# Redesigning a minibinder against a bacterial sigma factor

The target is a sigma-70 family RNA polymerase sigma factor from *Cytobacillus oceanisediminis*, possibly a single domain of it.

Target sequence: MESFEQVAAQYEPMIHQIIRSLSIYKNQEEYFQIALIRLWEAWNLFDHTQGKFLTFAYTIVKQKLIDELRKTRMQKNSTCHPE

Starting binder sequence: DDDDDEEERKFYRILRQIAILAARLYDYLKSKGIDERQAEFAIRILERKVRRAYRAAKNSGDYGDDEAISRQASRIMEFLEEILRKFRRLRRRR

Modelled complex:
Amino acid sequence: MESFEQVAAQYEPMIHQIIRSLSIYKNQEEYFQIALIRLWEAWNLFDHTQGKFLTFAYTIVKQKLIDELRKTRMQKNSTCHPE
Amino acid sequence: DDDDDEEERKFYRILRQIAILAARLYDYLKSKGIDERQAEFAIRILERKVRRAYRAAKNSGDYGDDEAISRQASRIMEFLEEILRKFRRLRRRR
């Protein structure tokens, strides 16, 4: 069967597309790694993923990146910026 | 306008490679049934590489990037521990 290294290479364009669609232009490498680990989780947990894996992985990875973006925005908004 | 973040990009590239190697190690453990001590030894080597990459990036990075670099290193460390936990679960069925 395919190794995860091959799966990661196959799905790399999808991850980049998601990052672009969410307007992530800073820390792109961090978000890529987040997406990669999430993809691994989906790949490892799903036995028969063929007909459903592509759609499921896209949704889960995108949702994960959205969650991480919200955490970053909350941190930036709470930065101590005196007037 | 230059690429002052090239050291940060190298850091993320190294950690990405470490994550891929850890995933390959997991595949190998599933297919062969190597000793738990061998798996732990390999993981400890990867953890050392994470710490080296973190120190190198910290020496070249400064403000806001310290938090992101720290988060990424912690994320990979947790991933490595997750691999060990999954291996132990496969070998020591309760």

All structures and binding outcomes described here were computed rather than measured.

## 1. L21E/I45K

The first design replaced two hydrophobic binder residues with charged ones: L21 in helix 1 and I45 in helix 2. Neither had steady contact with the target.

Predicted binding was tighter, and the design became the parent sequence. E21 and K45 also stayed clear of the target, so contacts don't explain the gain. Charged side chains may suit these positions better, though neither replacement was tried alone.

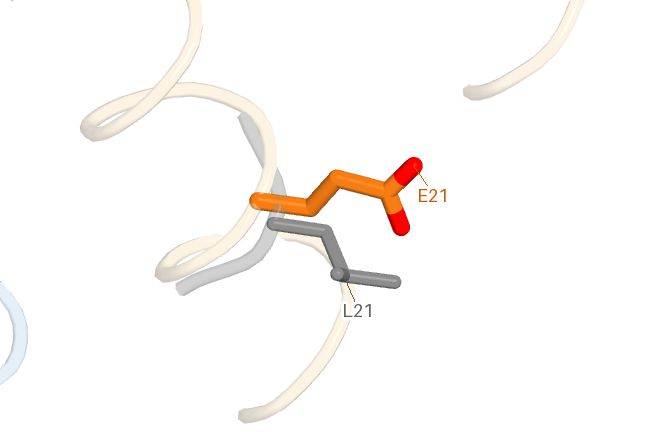
The binder's L21E site, with no target residue close enough to draw; close-ups show old side chains in gray, new ones in orange and target residues in blue. Here and below, any dashes link polar atoms that lie close in one sampled model; the text goes by what most predictions agree on, which may be fewer bonds.

## 2. R75K/K86Q

Both replacements were in binder helix 3. R75 had formed a salt bridge with the target's E30 and rested against its I34 and I37, while K86 lay on the target's W40.

The modelled interaction was weakened, and no reliable bound arrangement emerged. Lysine keeps arginine's charge but lacks its reach and flat guanidinium group, while glutamine offers a tryptophan less hydrocarbon than lysine does. Either could have mattered.

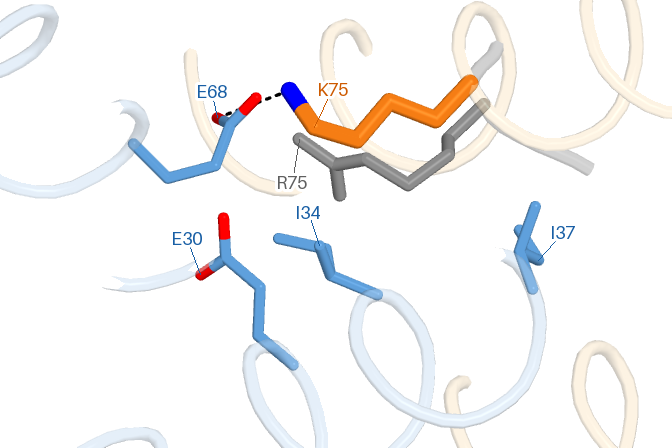
R75K beside the target's E30, I34, I37 and E68.

## 3. Q72E

The binder's Q72, in helix 3, sat against the target's Q33. Glutamate has nearly the same shape but carries a negative charge.

The target was predicted to find this a much looser partner, and the complex could not be modelled with confidence. The target's E29 and E30 are close by, so charge repulsion is a plausible cause.

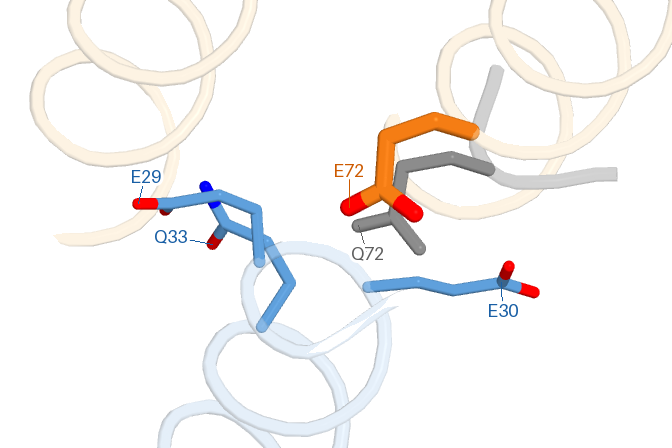
Q72E with the target's E29, E30 and Q33.

## 4. I20M/Y26F

In binder helix 1, I20 touched the target's F4, E5 and L36, and Y26 leaned on its W40 and N44.

Predicted recognition improved, and both replacements joined the parent sequence. M20 kept F4 and E5 but let go of L36, while F26 retained the tyrosine's partners. The hydroxyl therefore looked dispensable, and flexible methionine may have settled more easily than branched isoleucine. The credit could belong to either change.

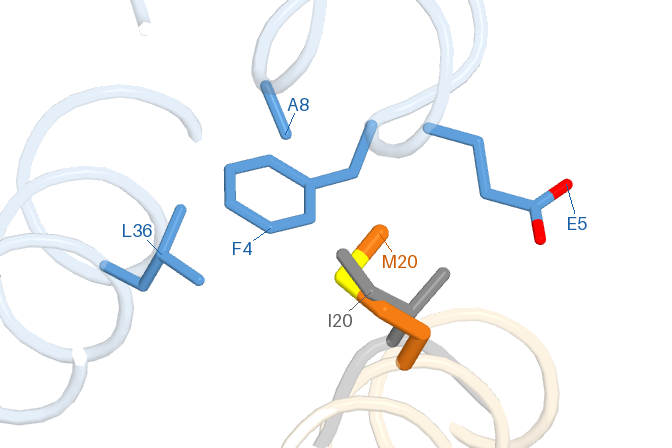
I20M among the target's F4, E5, A8 and L36.

## 5. R71F

R71, in binder helix 3, made a salt bridge with the target's E30. This design put an uncharged aromatic ring in its place.

The variant was predicted to bind far more loosely, with no convincing placement on the target. Phenylalanine cannot pair with a carboxylate, which suggests that the bridge mattered even with the binder's R75 serving the same glutamate.

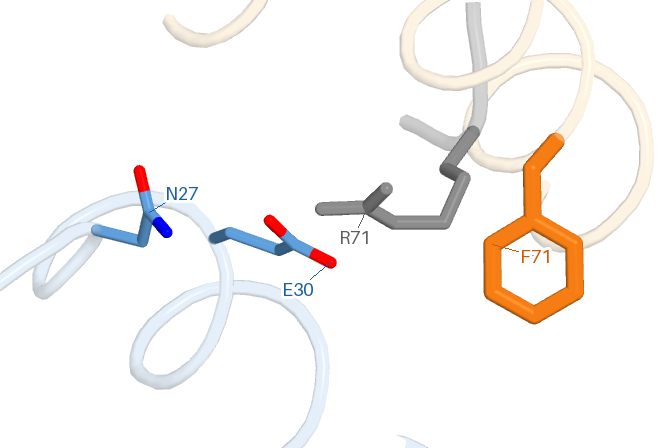
R71F near the target's N27 and E30.

## 6. A23V/F79V

The binder's A23, in helix 1, nestled against the target's F4. Its F79, in helix 3, covered the target's I37 and W40. Both became valine.

The computed interaction was greatly weakened, and the binding geometry was left uncertain. Valine may have crowded the alanine's space, failed to fill the phenylalanine's, or both. Its branched side chain is also a relatively poor fit for helices.

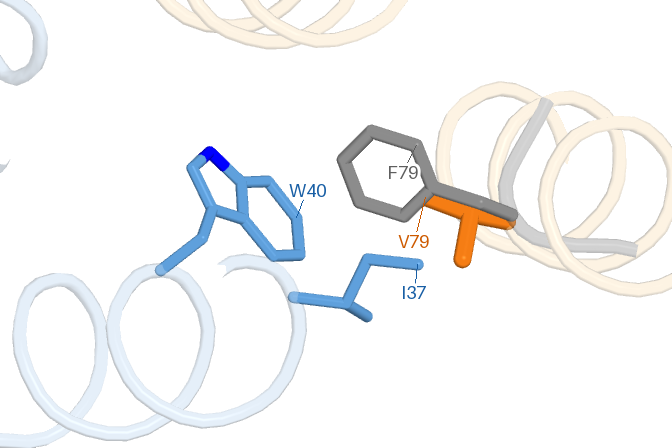
F79V laid onto the parent's pose, with the target's I37 and W40.

## 7. Q72Y

Here the binder's Q72, which rested on the target's Q33, was exchanged for tyrosine.

The target was expected to find this a far looser partner, and no dependable complex was obtained. Tyrosine adds no charge, so repulsion cannot be the only hazard at this position. A rigid ring may be too bulky for a site that accommodated a slim amide.

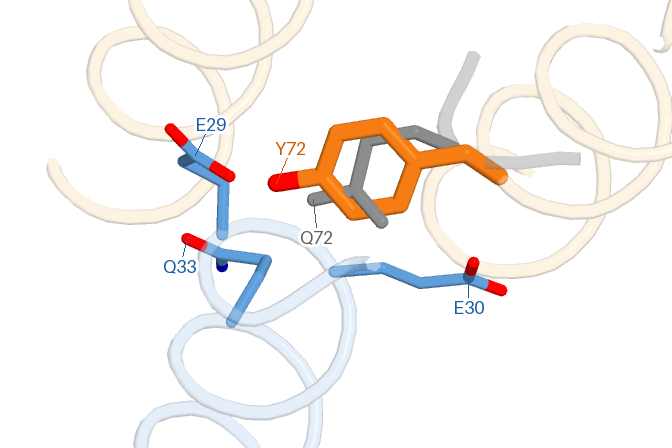
Q72Y alongside the target's E29, E30 and Q33.

## 8. K86M

The binder's K86, toward the end of helix 3, lay against the target's W40. Methionine is similarly long and flexible but uncharged.

Predicted recognition was far better, and K86M was carried into the parent sequence. M86 still lay on W40. Elsewhere, the binder's R75 gained packing against the target's E30, while its Y12 lost touch with that residue. Methionine probably suits the indole ring because it offers a nonpolar, polarizable surface with no charge to keep hydrated.

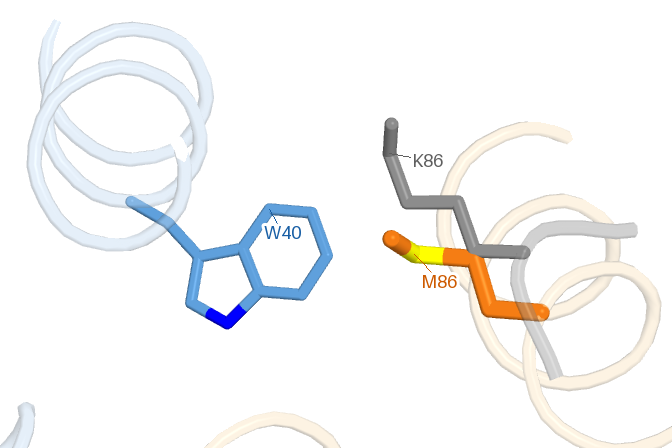
K86M against the target's W40.

## 9. Q72M

This design placed methionine at binder position 72, where glutamine had been touching the target's Q33.

Modelled binding became much looser. M72 touched the target's E30 as well as Q33, but the binder's R75 left the target's I37 and gained a salt bridge to its E68. The added contacts evidently did not compensate. A nonpolar side chain may sit poorly in this polar patch, and it may have disturbed the neighboring arginine.

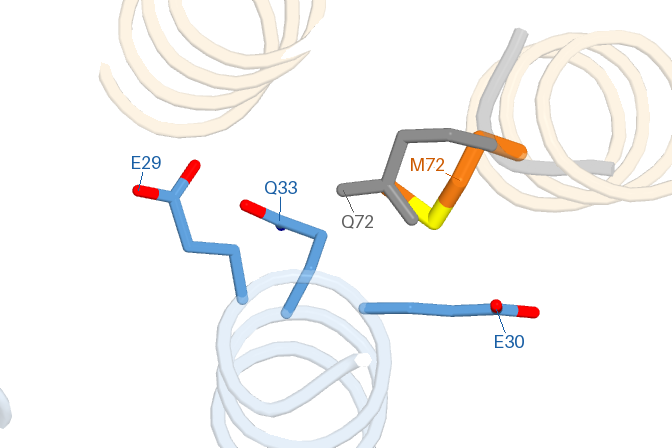
Q72M with the target's E29, E30 and Q33.

## 10. A68T

A68, in binder helix 3, only grazed the target's N27 and E30. Threonine added a branch and a hydroxyl.

The predicted interaction was weakened. T68 made no lasting contact with the target, and the binder's Q72, one turn along, lost its packing on the target's Q33. Threonine is less comfortable in a helix than alanine and may have shifted this stretch.

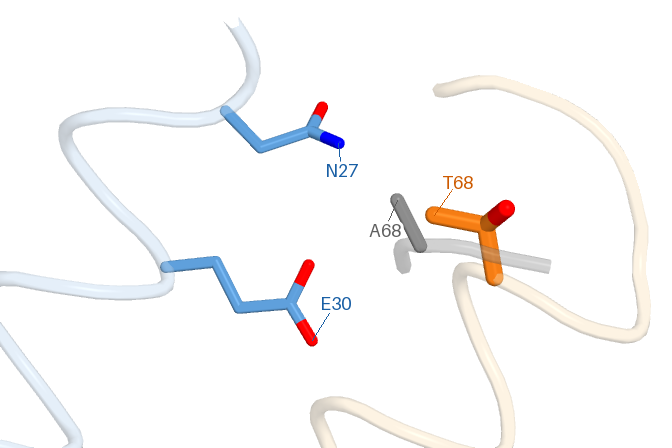
A68T near the target's N27 and E30.

## 11. G61R/Q72M

G61 sat in a binder loop, out of steady reach of the target. It was replaced together with Q72, the neighbor of the target's Q33.

The target was predicted to find this a much looser partner. R61 found nothing to hold, and M72 again touched the target's E30 and Q33. The binder's M20 picked up the target's A8 and L36. However, binder R75 traded packing on target E30 and I37 for a bridge to E68, and binder I76 lost Q33. The result resembled Q72M alone, with no apparent rescue from the loop arginine.

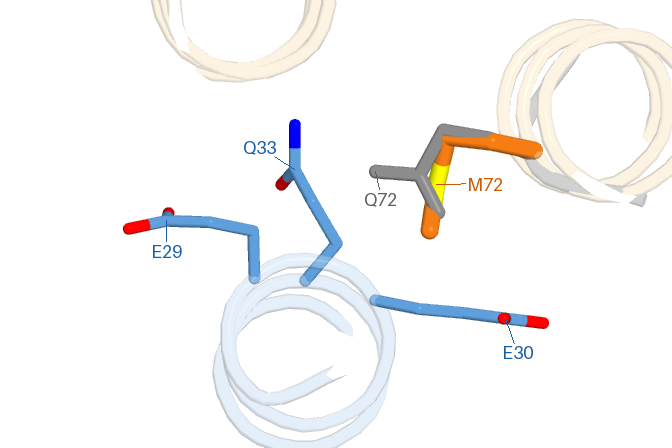
The Q72M site of G61R/Q72M, with the target's E29, E30 and Q33.

## 12. Q72M/I76V

The binder's Q72 and I76, a turn apart in helix 3, both pressed on the target's Q33.

Predicted recognition was poorer than the parent's, though the drop was smaller than with Q72M alone. M72 and V76 both kept Q33, and the binder's R71 gained packing on the target's E30. Binder R75 again gave up packing on target E30 and I37 and bridged to E68. The smaller valine may have left methionine more room.

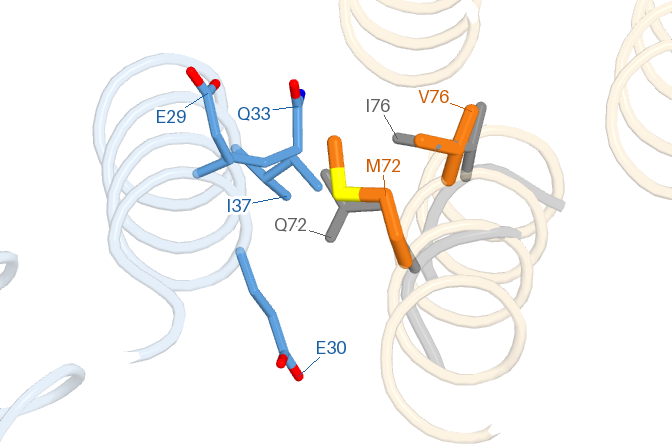
Q72M/I76V with the target's E29, E30, Q33 and I37.

## 13. E82K

The binder's E82, in helix 3, sat close to the target's E41, putting like charges side by side. Lysine reversed the binder's charge there.

The variant was predicted to bind about as before, and it was not kept. K82 formed a salt bridge with E41 and packed against both it and the target's W40. These attractive contacts brought no clear gain, perhaps because water already screens charges at the rim of the interface.

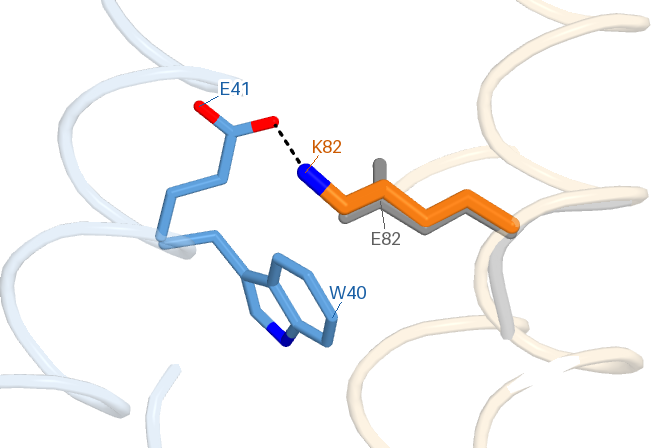
E82K beside the target's W40 and E41.

## 14. D35S

D35 lay in the loop after binder helix 1 and had no persistent contact with the target.

The modelled interaction was weakened. S35 did not reach the target either, though the binder's M20 gained the target's A8 and its R75 lost packing on the target's E30. The cause is unclear, but the aspartate may have helped to shape the loop.

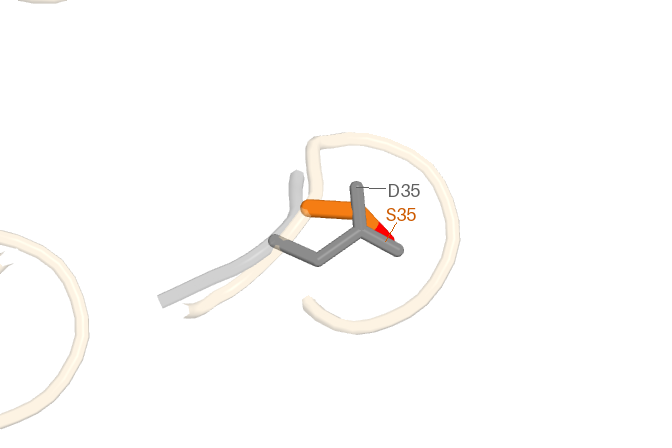
The binder's D35S site, with no target residue near enough to show.

## 15. F41R/A42G

The binder's F41 and A42 were neighbors in helix 2, and neither regularly touched the target.

The target was expected to find this a looser partner. R41 and G42 also remained off the interface, leaving no contact to account for the loss. Glycine tends to destabilize helices, so a less steady scaffold is one possibility, though the arginine could also be responsible.

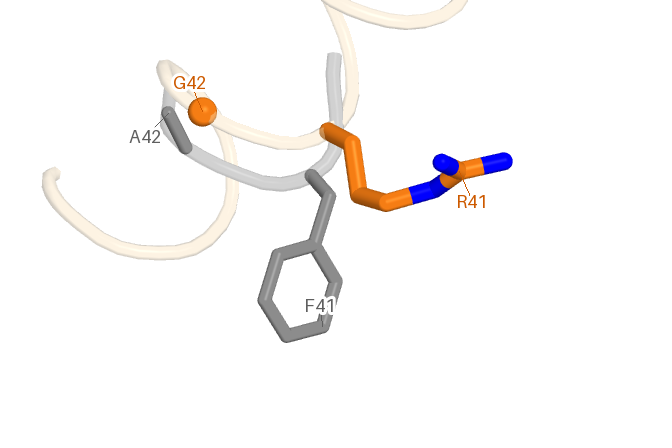
F41R/A42G in the binder, with no target residue within drawing range.

## 16. A68Y/F79L

In binder helix 3, A68 just brushed the target's N27 and E30, while F79 lay across its I37 and W40.

Predicted recognition was far poorer, and the binder had no well-defined position on the target. Tyrosine may have been too large for position 68, while leucine at 79 kept the hydrophobicity but lost the aromatic face. Their effects could not be separated.

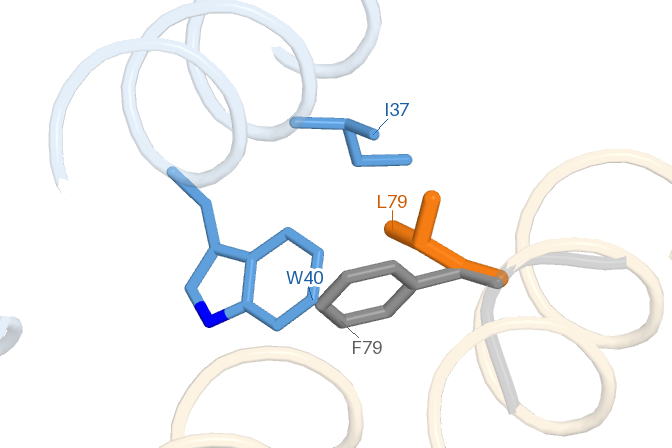
F79L superimposed on the parent's pose, with the target's I37 and W40.

## 17. A19L/Q72M

The binder's A19, in helix 1, made only glancing contact with the target's Q33, the residue on which binder Q72 rested.

The predicted interaction was roughly preserved, and the parent sequence stayed in place. L19 reached the target's L36 and I37. M72 touched the target's E29, E30 and Q33, with a backbone hydrogen bond to Q33. Binder R16 gained a salt bridge to target E12, and binder M20 gained A8 and L36, while binder D27 lost its hydrogen bond to the backbone of target F4.

Since Q72M alone had been very costly, A19L appeared to make up the loss, probably through added hydrophobic packing. It was not tried with Q72 intact.

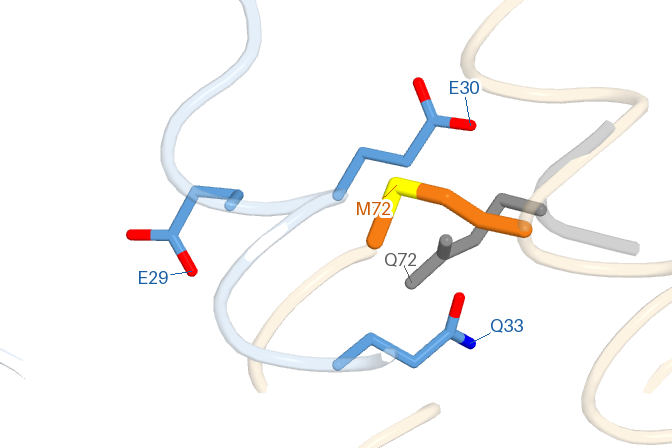
The Q72M site of A19L/Q72M, with the target's E29, E30 and Q33.

## 18. F26L/F79Y

Two binder phenylalanines flanked the target's W40. F26, in helix 1, also touched the target's N44, and F79, in helix 3, touched its I37.

Binding was predicted to be far looser, and no trustworthy model of the complex resulted. Leucine removed a ring from one side of W40, and tyrosine brought a hydroxyl into nonpolar surroundings on the other. Either might have spoiled the fit.

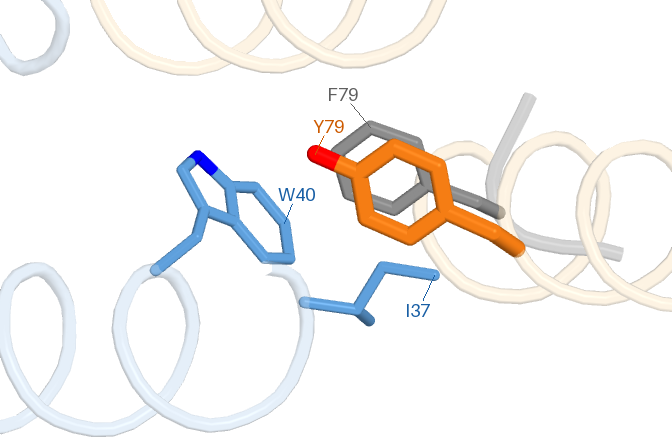
F79Y with the target's I37 and W40.

## What this target wants from a binder

The best sequence was design 8, carrying I20M/L21E/Y26F/I45K/K86M. Its predicted binding was far better than the starting binder's, and its interface was modelled with confidence.

Final binder sequence: DDDDDEEERKFYRILRQIAMEAARLFDYLKSKGIDERQAEFAIRKLERKVRRAYRAAKNSGDYGDDEAISRQASRIMEFLEEILRMFRRLRRRR

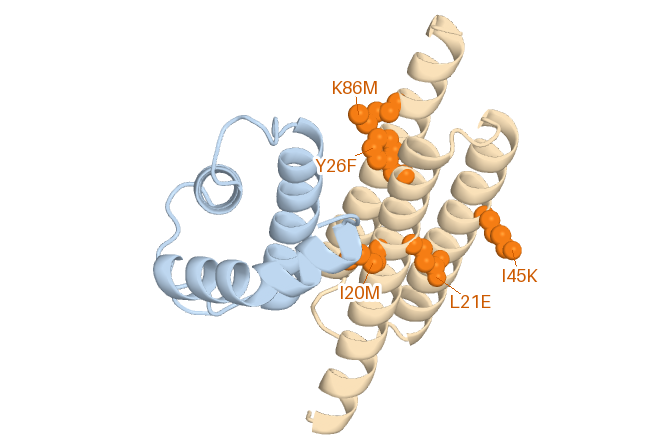
The final complex, with the target in pale blue, the binder in pale orange and side chains that differ from the start as orange spheres.

The predictions favor nonpolar side chains around the target's W40, supplied by the binder's F26, F79, I83 and M86. Methionine at 86 gave the clearest single gain. Every design that replaced F79 fared far worse, though each carried a second replacement.

At the target's E30, they favor positive charge from the binder's R71 and R75, with R75 also lying along target I34 and I37. Against the target's Q33, where binder I76 also packs, position 72 did best as glutamine. Acidic, aromatic and methionine replacements were each very costly on their own.

Binder helix 1 completes the modelled interface. M20 and the small A23 cover the target's F4, R16 and R24 pair with its E29 and E5, and D27 and K30 hydrogen-bond to its F4 backbone and N44. Leucine at binder position 19 remains a promising lead.

The predictions argue for keeping binder position 68 small and for caution with D35 and the F41/A42 pair, even though those lie off the interface. They also warn against judging a replacement by its new contacts, since the salt bridge from E82K brought no clear benefit.